The target is an SHSP domain-containing protein from Streptomyces.

Target sequence: MLARTGASGDLDRLTRQLARAAAPAGTVIPADAWRDDEAIYVEFDLPGMDRSSIELTVERDTLTLSAERPSSIPAQARALLAERPTGRFTRHLTMSDALDTEAAEAAYDNGVLTLRIPLAAHAKPRKIAISGGGPKQLTS

Starting minibinder: SEALRQELEDFEMQMGFLLSYQKDVMTMLREKGADPKIVAESEGLTRQMNAIMYKYQGELKEELANQ

Computed backbone of the complex, before any changes:
């Protein structure tokens, strides 16, 4: 939660500026992300993608999503309206290094790709056992 | 100080998402051969984003260090 006054206002302004900057670039895959004490969750809007074309990879702190939506318009047809973006779509998300990306789980259903990435084990509290041989006694 | 530490982590994550989004926009603009003026304006946005990140990241880290 961004409870600090200045940060919230600046982030809102950046979001609007990003939307304007993206218009001439084309379609960026929309996403929502949130967290709890166990994991980060991401949902991507990927309507009509070829399921077998969906690739998720992680390199360093960056998740890369790639997917393809083929055109449904036959080559011999005369297009009357063609607003749906087609081809290959790529999106990058820079993420925290506190995530266990090898335990990530993803599912694609109803045109939404959902992703759950657990926190890394080393980011969770651990109790370190103290042992002293047979009986658990600290002697020196 | 736990709430403040969480606020910093959330801010850093949000900025990471925005910066990577902007990088994707820049890549798409260059691939389409966009007007150099449009590209330059978009690069200016990236600089604004980095400045905002350093400002609030610094403020939060300093506040956290004072606790």
């Amino acid at each position: 939660m961004l409870a600090r006054t200045g940060a919230s206002g600046d982030l809102d302004r950046l979001t609007r500026q990003l939307a304007r900057a993206a218009a001439p670039a084309g379609t960026v895959i929309p996403a929502d992300a949130w967290r709890d004490d166990e994991a980060i969750y991401v949902e991507f809007d990927l309507p009509g993608m070829d399921r077998s074309s969906i690739e998720l990879t992680v390199e360093r702190d960056t998740l890369t999503l790639s997917a393809e939506r083929p055109s449904s318009i036959p080559a011999q047809a005369r297009a009357l309206l063609a607003e749906r973006p087609t081809g290959r779509f790529t999106r990058h998300l820079t993420m925290s290094d506190a995530l266990d990306t090898e335990a990530a789980e993803a599912a694609y259903d109803n045109g939404v790709l959902t992703l759950r990435i657990p926190l890394a084990a080393h980011a969770k509290p651990r109790k370190i056992a103290i042992s002293g041989g047979g009986p658990k006694q600290l002697t020196s | 100080s736990e709430a403040l530490r969480q606020e910093l982590e959330d801010f850093e994550m949000q900025m990471g998402f925005l910066l990577s989004y902007q990088k994707d926009v820049m890549t798409m603009l260059r691939e389409k051969g966009a007007d150099p003026k449009i590209v330059a304006e978009s690069e200016g946005l990236t600089r604004q984003m980095n400045a905002i990140m350093y400002k609030y990241q610094g403020e939060l880290k300093e506040e956290l260090a004072n606790q």

All structures and outcomes here are computed predictions, and none has been checked by experiment.

## Trial 1: Y21V

Y21V, in binder helix 1, is predicted to destabilize the complex. Tyrosine lies against target L18, A22, V28 and R91, whereas the valine variant cannot be placed with confidence. A short, branched side chain probably cannot span this largely nonpolar patch. The start remains the working design.

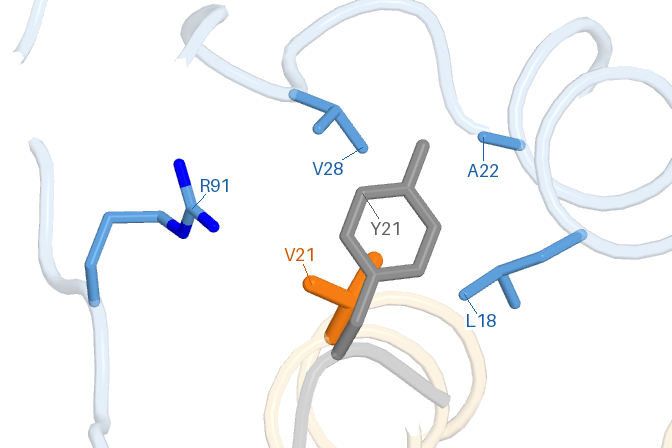
Y21V beside target L18, A22, V28 and R91, with the old side chain gray, the new one orange and target residues blue. These views use one predicted model apiece and draw its polar contacts as dashes; the discussion ignores those that don't recur across predictions.

## Trial 2: E7D

E7D, early in helix 1, is predicted to be tolerated, with no gain. Glutamate rests against target R4, while the shorter aspartate finds no lasting partner, and binder M15 picks up target L14. The R4 contact seems dispensable. E7 stays.

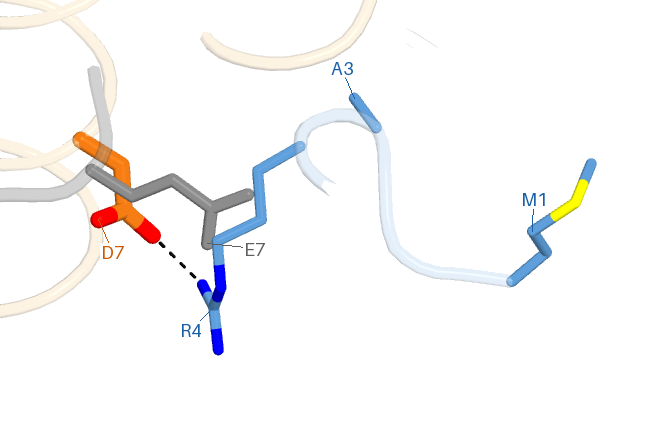
E7D near target M1, A3 and R4.

## Trial 3: S42M

With S42M in helix 2, the binder is more likely to bind, by the model. Serine has no consistent contact, but methionine reaches target L18 and A21, plausibly covering more nonpolar surface. Helix 1 also adjusts: binder Y21 trades target A22 and R91 for T15. This becomes the working design.

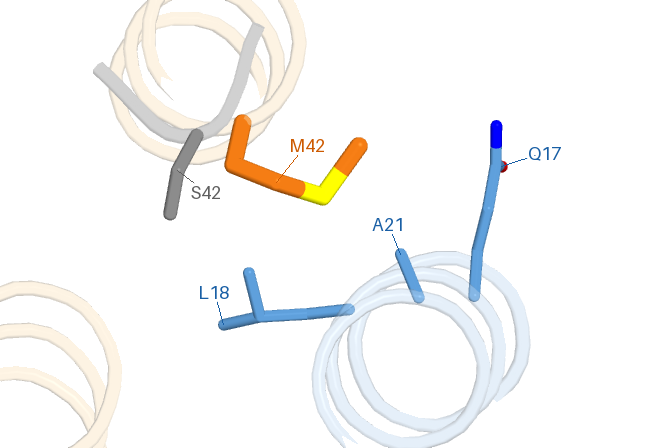
S42M beside target Q17, L18 and A21.

## Trial 4: F11L/F17Y/D24L

F11L/F17Y/D24L, all in helix 1, is predicted to be severely damaging. Beforehand, F11 touches target L11, F17 sits against target A33 and L93, and D24 hydrogen-bonds to target H92. The variant has no reliable placement. Leucine cannot make D24's side-chain hydrogen bonds, and tyrosine brings a hydroxyl to a nonpolar site, but neither can be blamed alone. All three swaps are dropped.

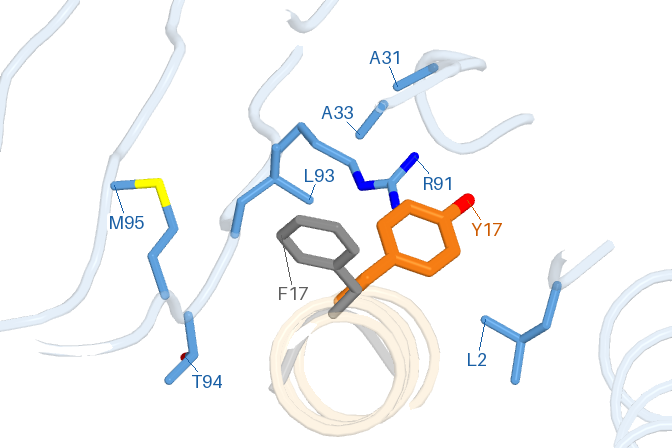
F17Y, laid onto the earlier design's pose, among target A33, L93, T94 and M95.

## Trial 5: E41K

E41K leaves predicted stability essentially unchanged. Neither side chain at this helix 2 position engages the target consistently, which may be why reversing the charge matters little. The swap is not kept.

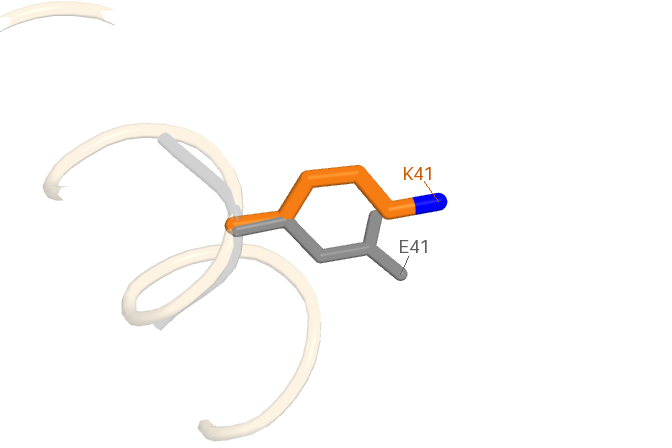
E41K, with no target residue close enough to draw.

## Trial 6: E7A/F17D/D24H

The model makes binding far less likely with E7A/F17D/D24H, again in helix 1. E7 has no steady partner in the working design, but F17 and D24 hold the target strand around H92 and L93. No dependable pose remains. A charge beside target A33 and L93 is a plausible cost, as is losing D24's carboxylate, though the trial cannot separate them. The set is discarded.

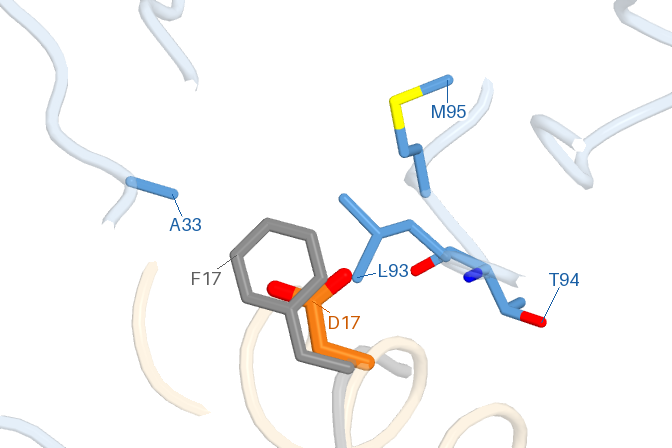
F17D, laid onto the earlier design's pose, beside target A33, L93, T94 and M95.

## Trial 7: T46I

T46I, in helix 2, is predicted to be neutral. Threonine and isoleucine both only graze target L18, so the more hydrophobic side chain apparently buries little extra surface. The working design keeps T46.

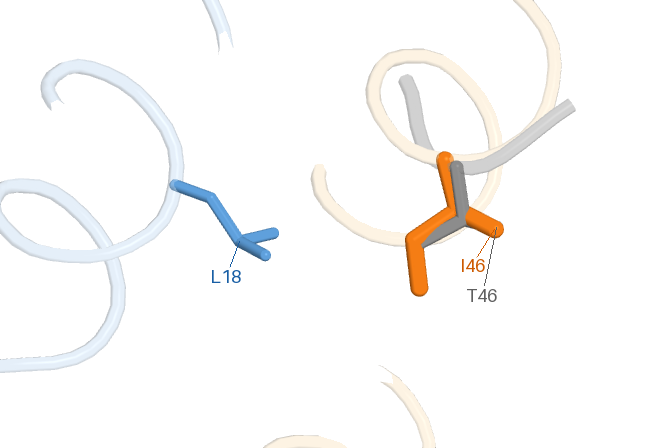
T46I beside target L18.

## Trial 8: M49W

M49W is predicted to destabilize the complex strongly. From helix 2, methionine meets target L14 and T15, and tryptophan adds L18. However, binder L29, L45 and I52 lose their contacts with target A22, L18 and L11, respectively. The rigid ring may wedge apart surfaces that flexible methionine lets close. M49 stays.

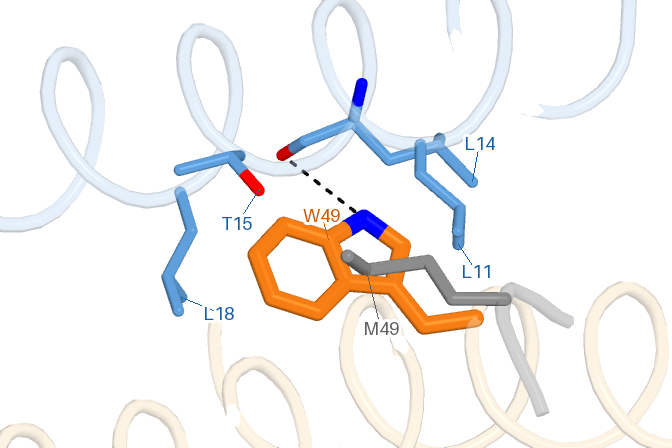
M49W among target L11, L14, T15 and L18.

## Trial 9: Q6E

Q6E makes no appreciable difference to predicted binding. Near the start of helix 1, glutamine brushes target R35. Glutamate could in principle pair with that arginine, but forms no stable contact. The swap is left behind.

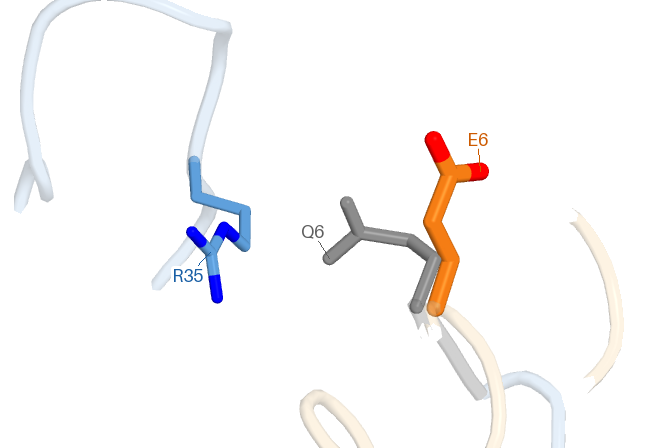
Q6E near target R35.

## Trial 10: F11H/Q14R/T46I

F11H/Q14R/T46I is predicted to be advantageous. In helix 1, R14 forms a salt bridge with target D12 where glutamine had no regular partner, and H11 touches target L11 more lightly than phenylalanine did. In helix 2, I46 still only skims target L18. The salt bridge is an attractive explanation, especially as T46I alone was neutral, but this trial does not isolate it. All three swaps enter the working design.

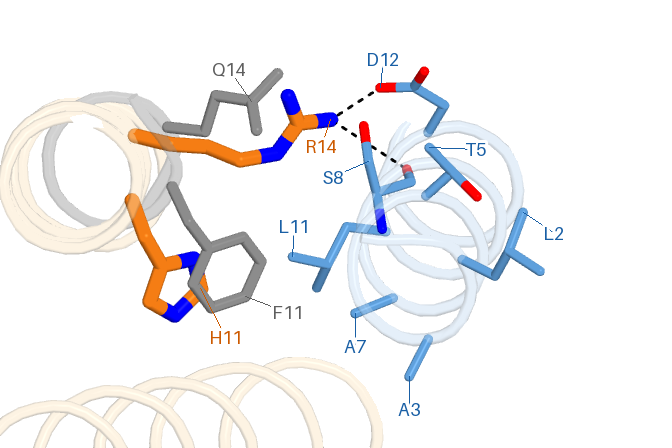
Q14R and F11H near target S8, L11 and D12.

## Trial 11: R14A

R14A, in helix 1, makes the binder less likely to bind, by the model. Alanine cannot reach target D12, and the salt bridge between binder E9 and target R35 also disappears. This single swap supports a real contribution from arginine, probably through its reach and positive charge. R14 stays.

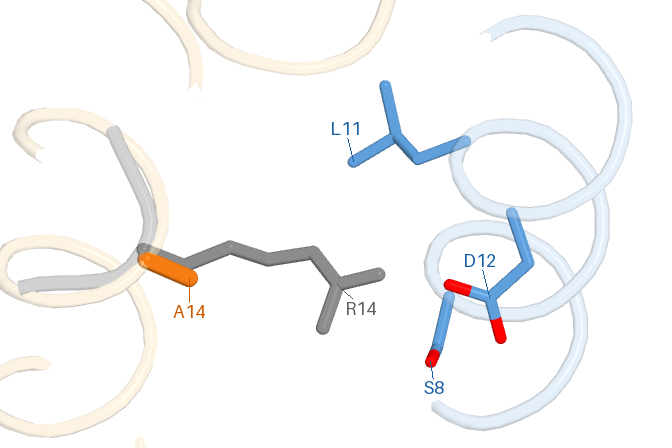
R14A near target S8, L11 and D12.

## Trial 12: I52H

I52H, in helix 2, is predicted to be damaging. Isoleucine nestles against target A7 and L11, while histidine contacts D10 instead, and binder R14 loses its bridge to target D12. A polar ring seems a poor match for this nonpolar spot. The swap is rejected.

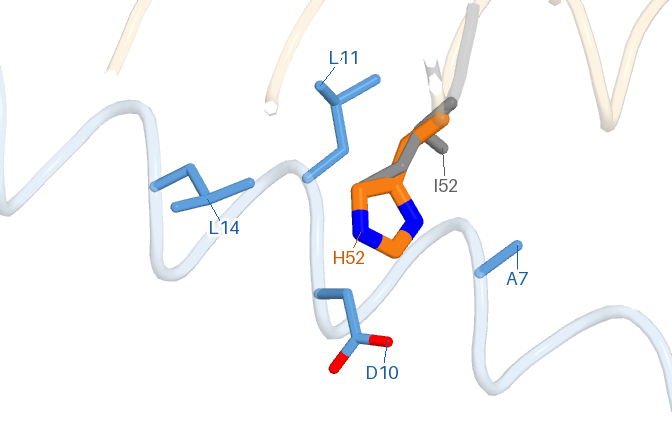
I52H among target A7, D10, L11 and L14.

## Trial 13: L60G

The model predicts that L60G is tolerated, without benefit. Late in helix 2, leucine leans on target R4, which glycine scarcely reaches. Binder E7 gains a salt bridge to R4, perhaps compensating at this edge of the interface. L60 is retained.

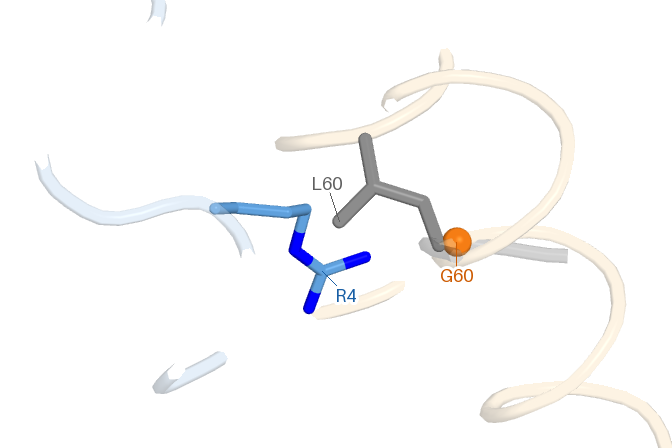
L60G beside target R4.

## Trial 14: K32I

K32I, at the end of helix 1, brings a large predicted destabilization. Isoleucine sits more firmly against target A25 than lysine does, yet the distant bridge from binder R14 to target D12 is lost. The local contacts do not explain so large a penalty. K32 stays.

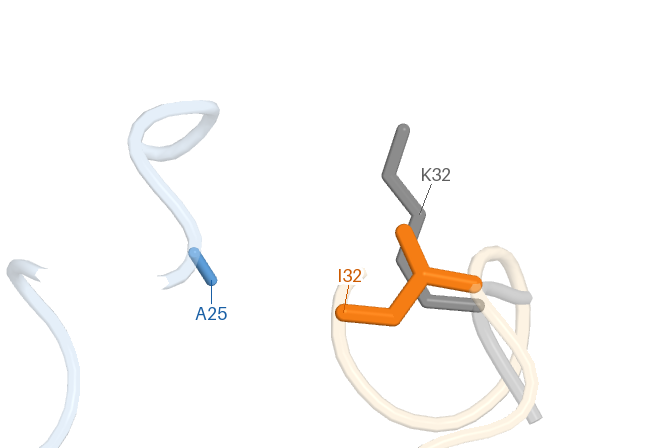
K32I beside target A25.

## Trial 15: I52W

I52W lowers the modelled likelihood of binding. Tryptophan keeps isoleucine's contacts with target A7 and L11 and adds T5 and S8. Meanwhile, binder Y56 comes away from target R4 and A7, and R14 again loses target D12. As with histidine, a ring here appears to disturb the fit that a compact aliphatic side chain allows. I52 is kept.

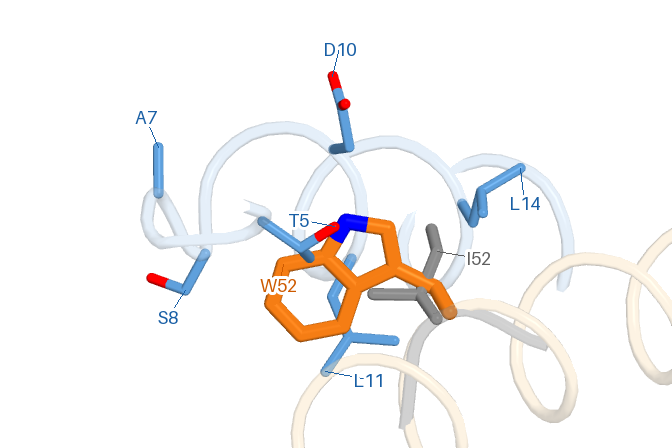
I52W among target T5, A7, S8 and L11.

## Trial 16: M42S

M42S, which restores the original helix 2 residue, is predicted to stabilize the complex. Methionine lies against target L18, A21 and A22, and serine makes only glancing contact with them. However, binder V25, M28 and L29 now reach target L18, V28 and A22, respectively, so the smaller residue may let helix 1 settle closer. Since methionine was favored in trial 3, the preference here appears to depend on the rest of the binder. The swap joins the working design.

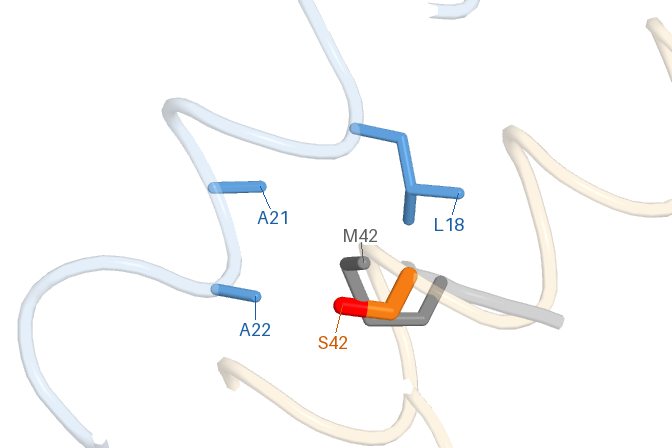
M42S beside target L18, A21 and A22.

## Trial 17: D24A

D24A, in helix 1, is predicted to be highly damaging. Aspartate forms a salt bridge with target R91 and hydrogen-bonds to both the backbone and side chain of target H92. Alanine offers only a nonpolar contact with target V28, and binder S20 also stops resting against H92. The carboxylate likely anchors the helix to this strand, which would also fit trials 4 and 6. D24 stays.

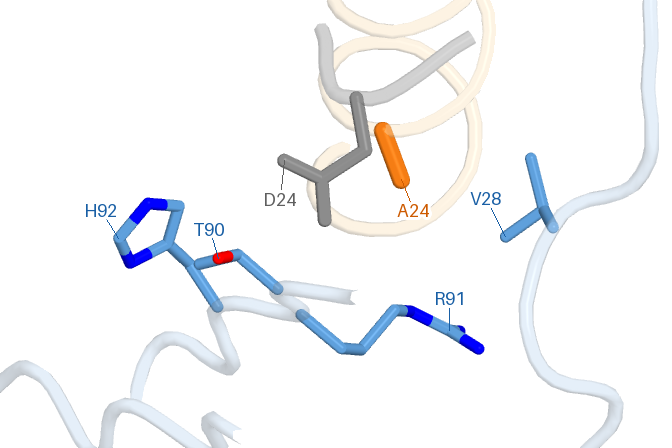
D24A beside target V28, T90, R91 and H92.

## The final design

The best design comes from trial 16 and differs from the start by F11H/Q14R/T46I. It is predicted to be far more likely to bind than the start, and its interface is modelled with confidence.

Final sequence: SEALRQELEDHEMRMGFLLSYQKDVMTMLREKGADPKIVAESEGLIRQMNAIMYKYQGELKEELANQ

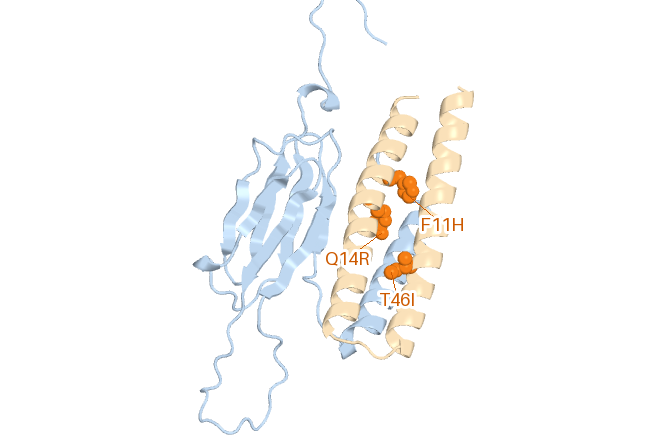
The final complex, with the target pale blue, the binder pale orange and side chains that differ from the start as orange spheres.

## What this target wants

On binder helix 1, the predictions favor aspartate at 24 for target R91 and H92, arginine at 14 for target D12, and a large aromatic, tyrosine, at 21 across target T15, L18, V28 and R91. F17 covers target A33 and L93, though it was only changed alongside other residues. Binder S20 hydrogen-bonds to the target strand's backbone and binder D10 pairs with target R35, but neither was varied.

On helix 2, the predictions favor nonpolar side chains without rings, M49 and I52, against the target helix from A7 to T15. Position 42 depends on context, with serine preferred in the final design. Binder positions 6, 7, 41, 46 and 60 appear indifferent to the single swaps tried.

The model disfavors shrinking R14, Y21 or D24, placing tryptophan at 49 or a ring at 52, and replacing K32 with isoleucine. Extra contacts from one side chain bring no predicted benefit in the trials where they come with the loss of the R14 salt bridge or of neighboring helix 2 packing.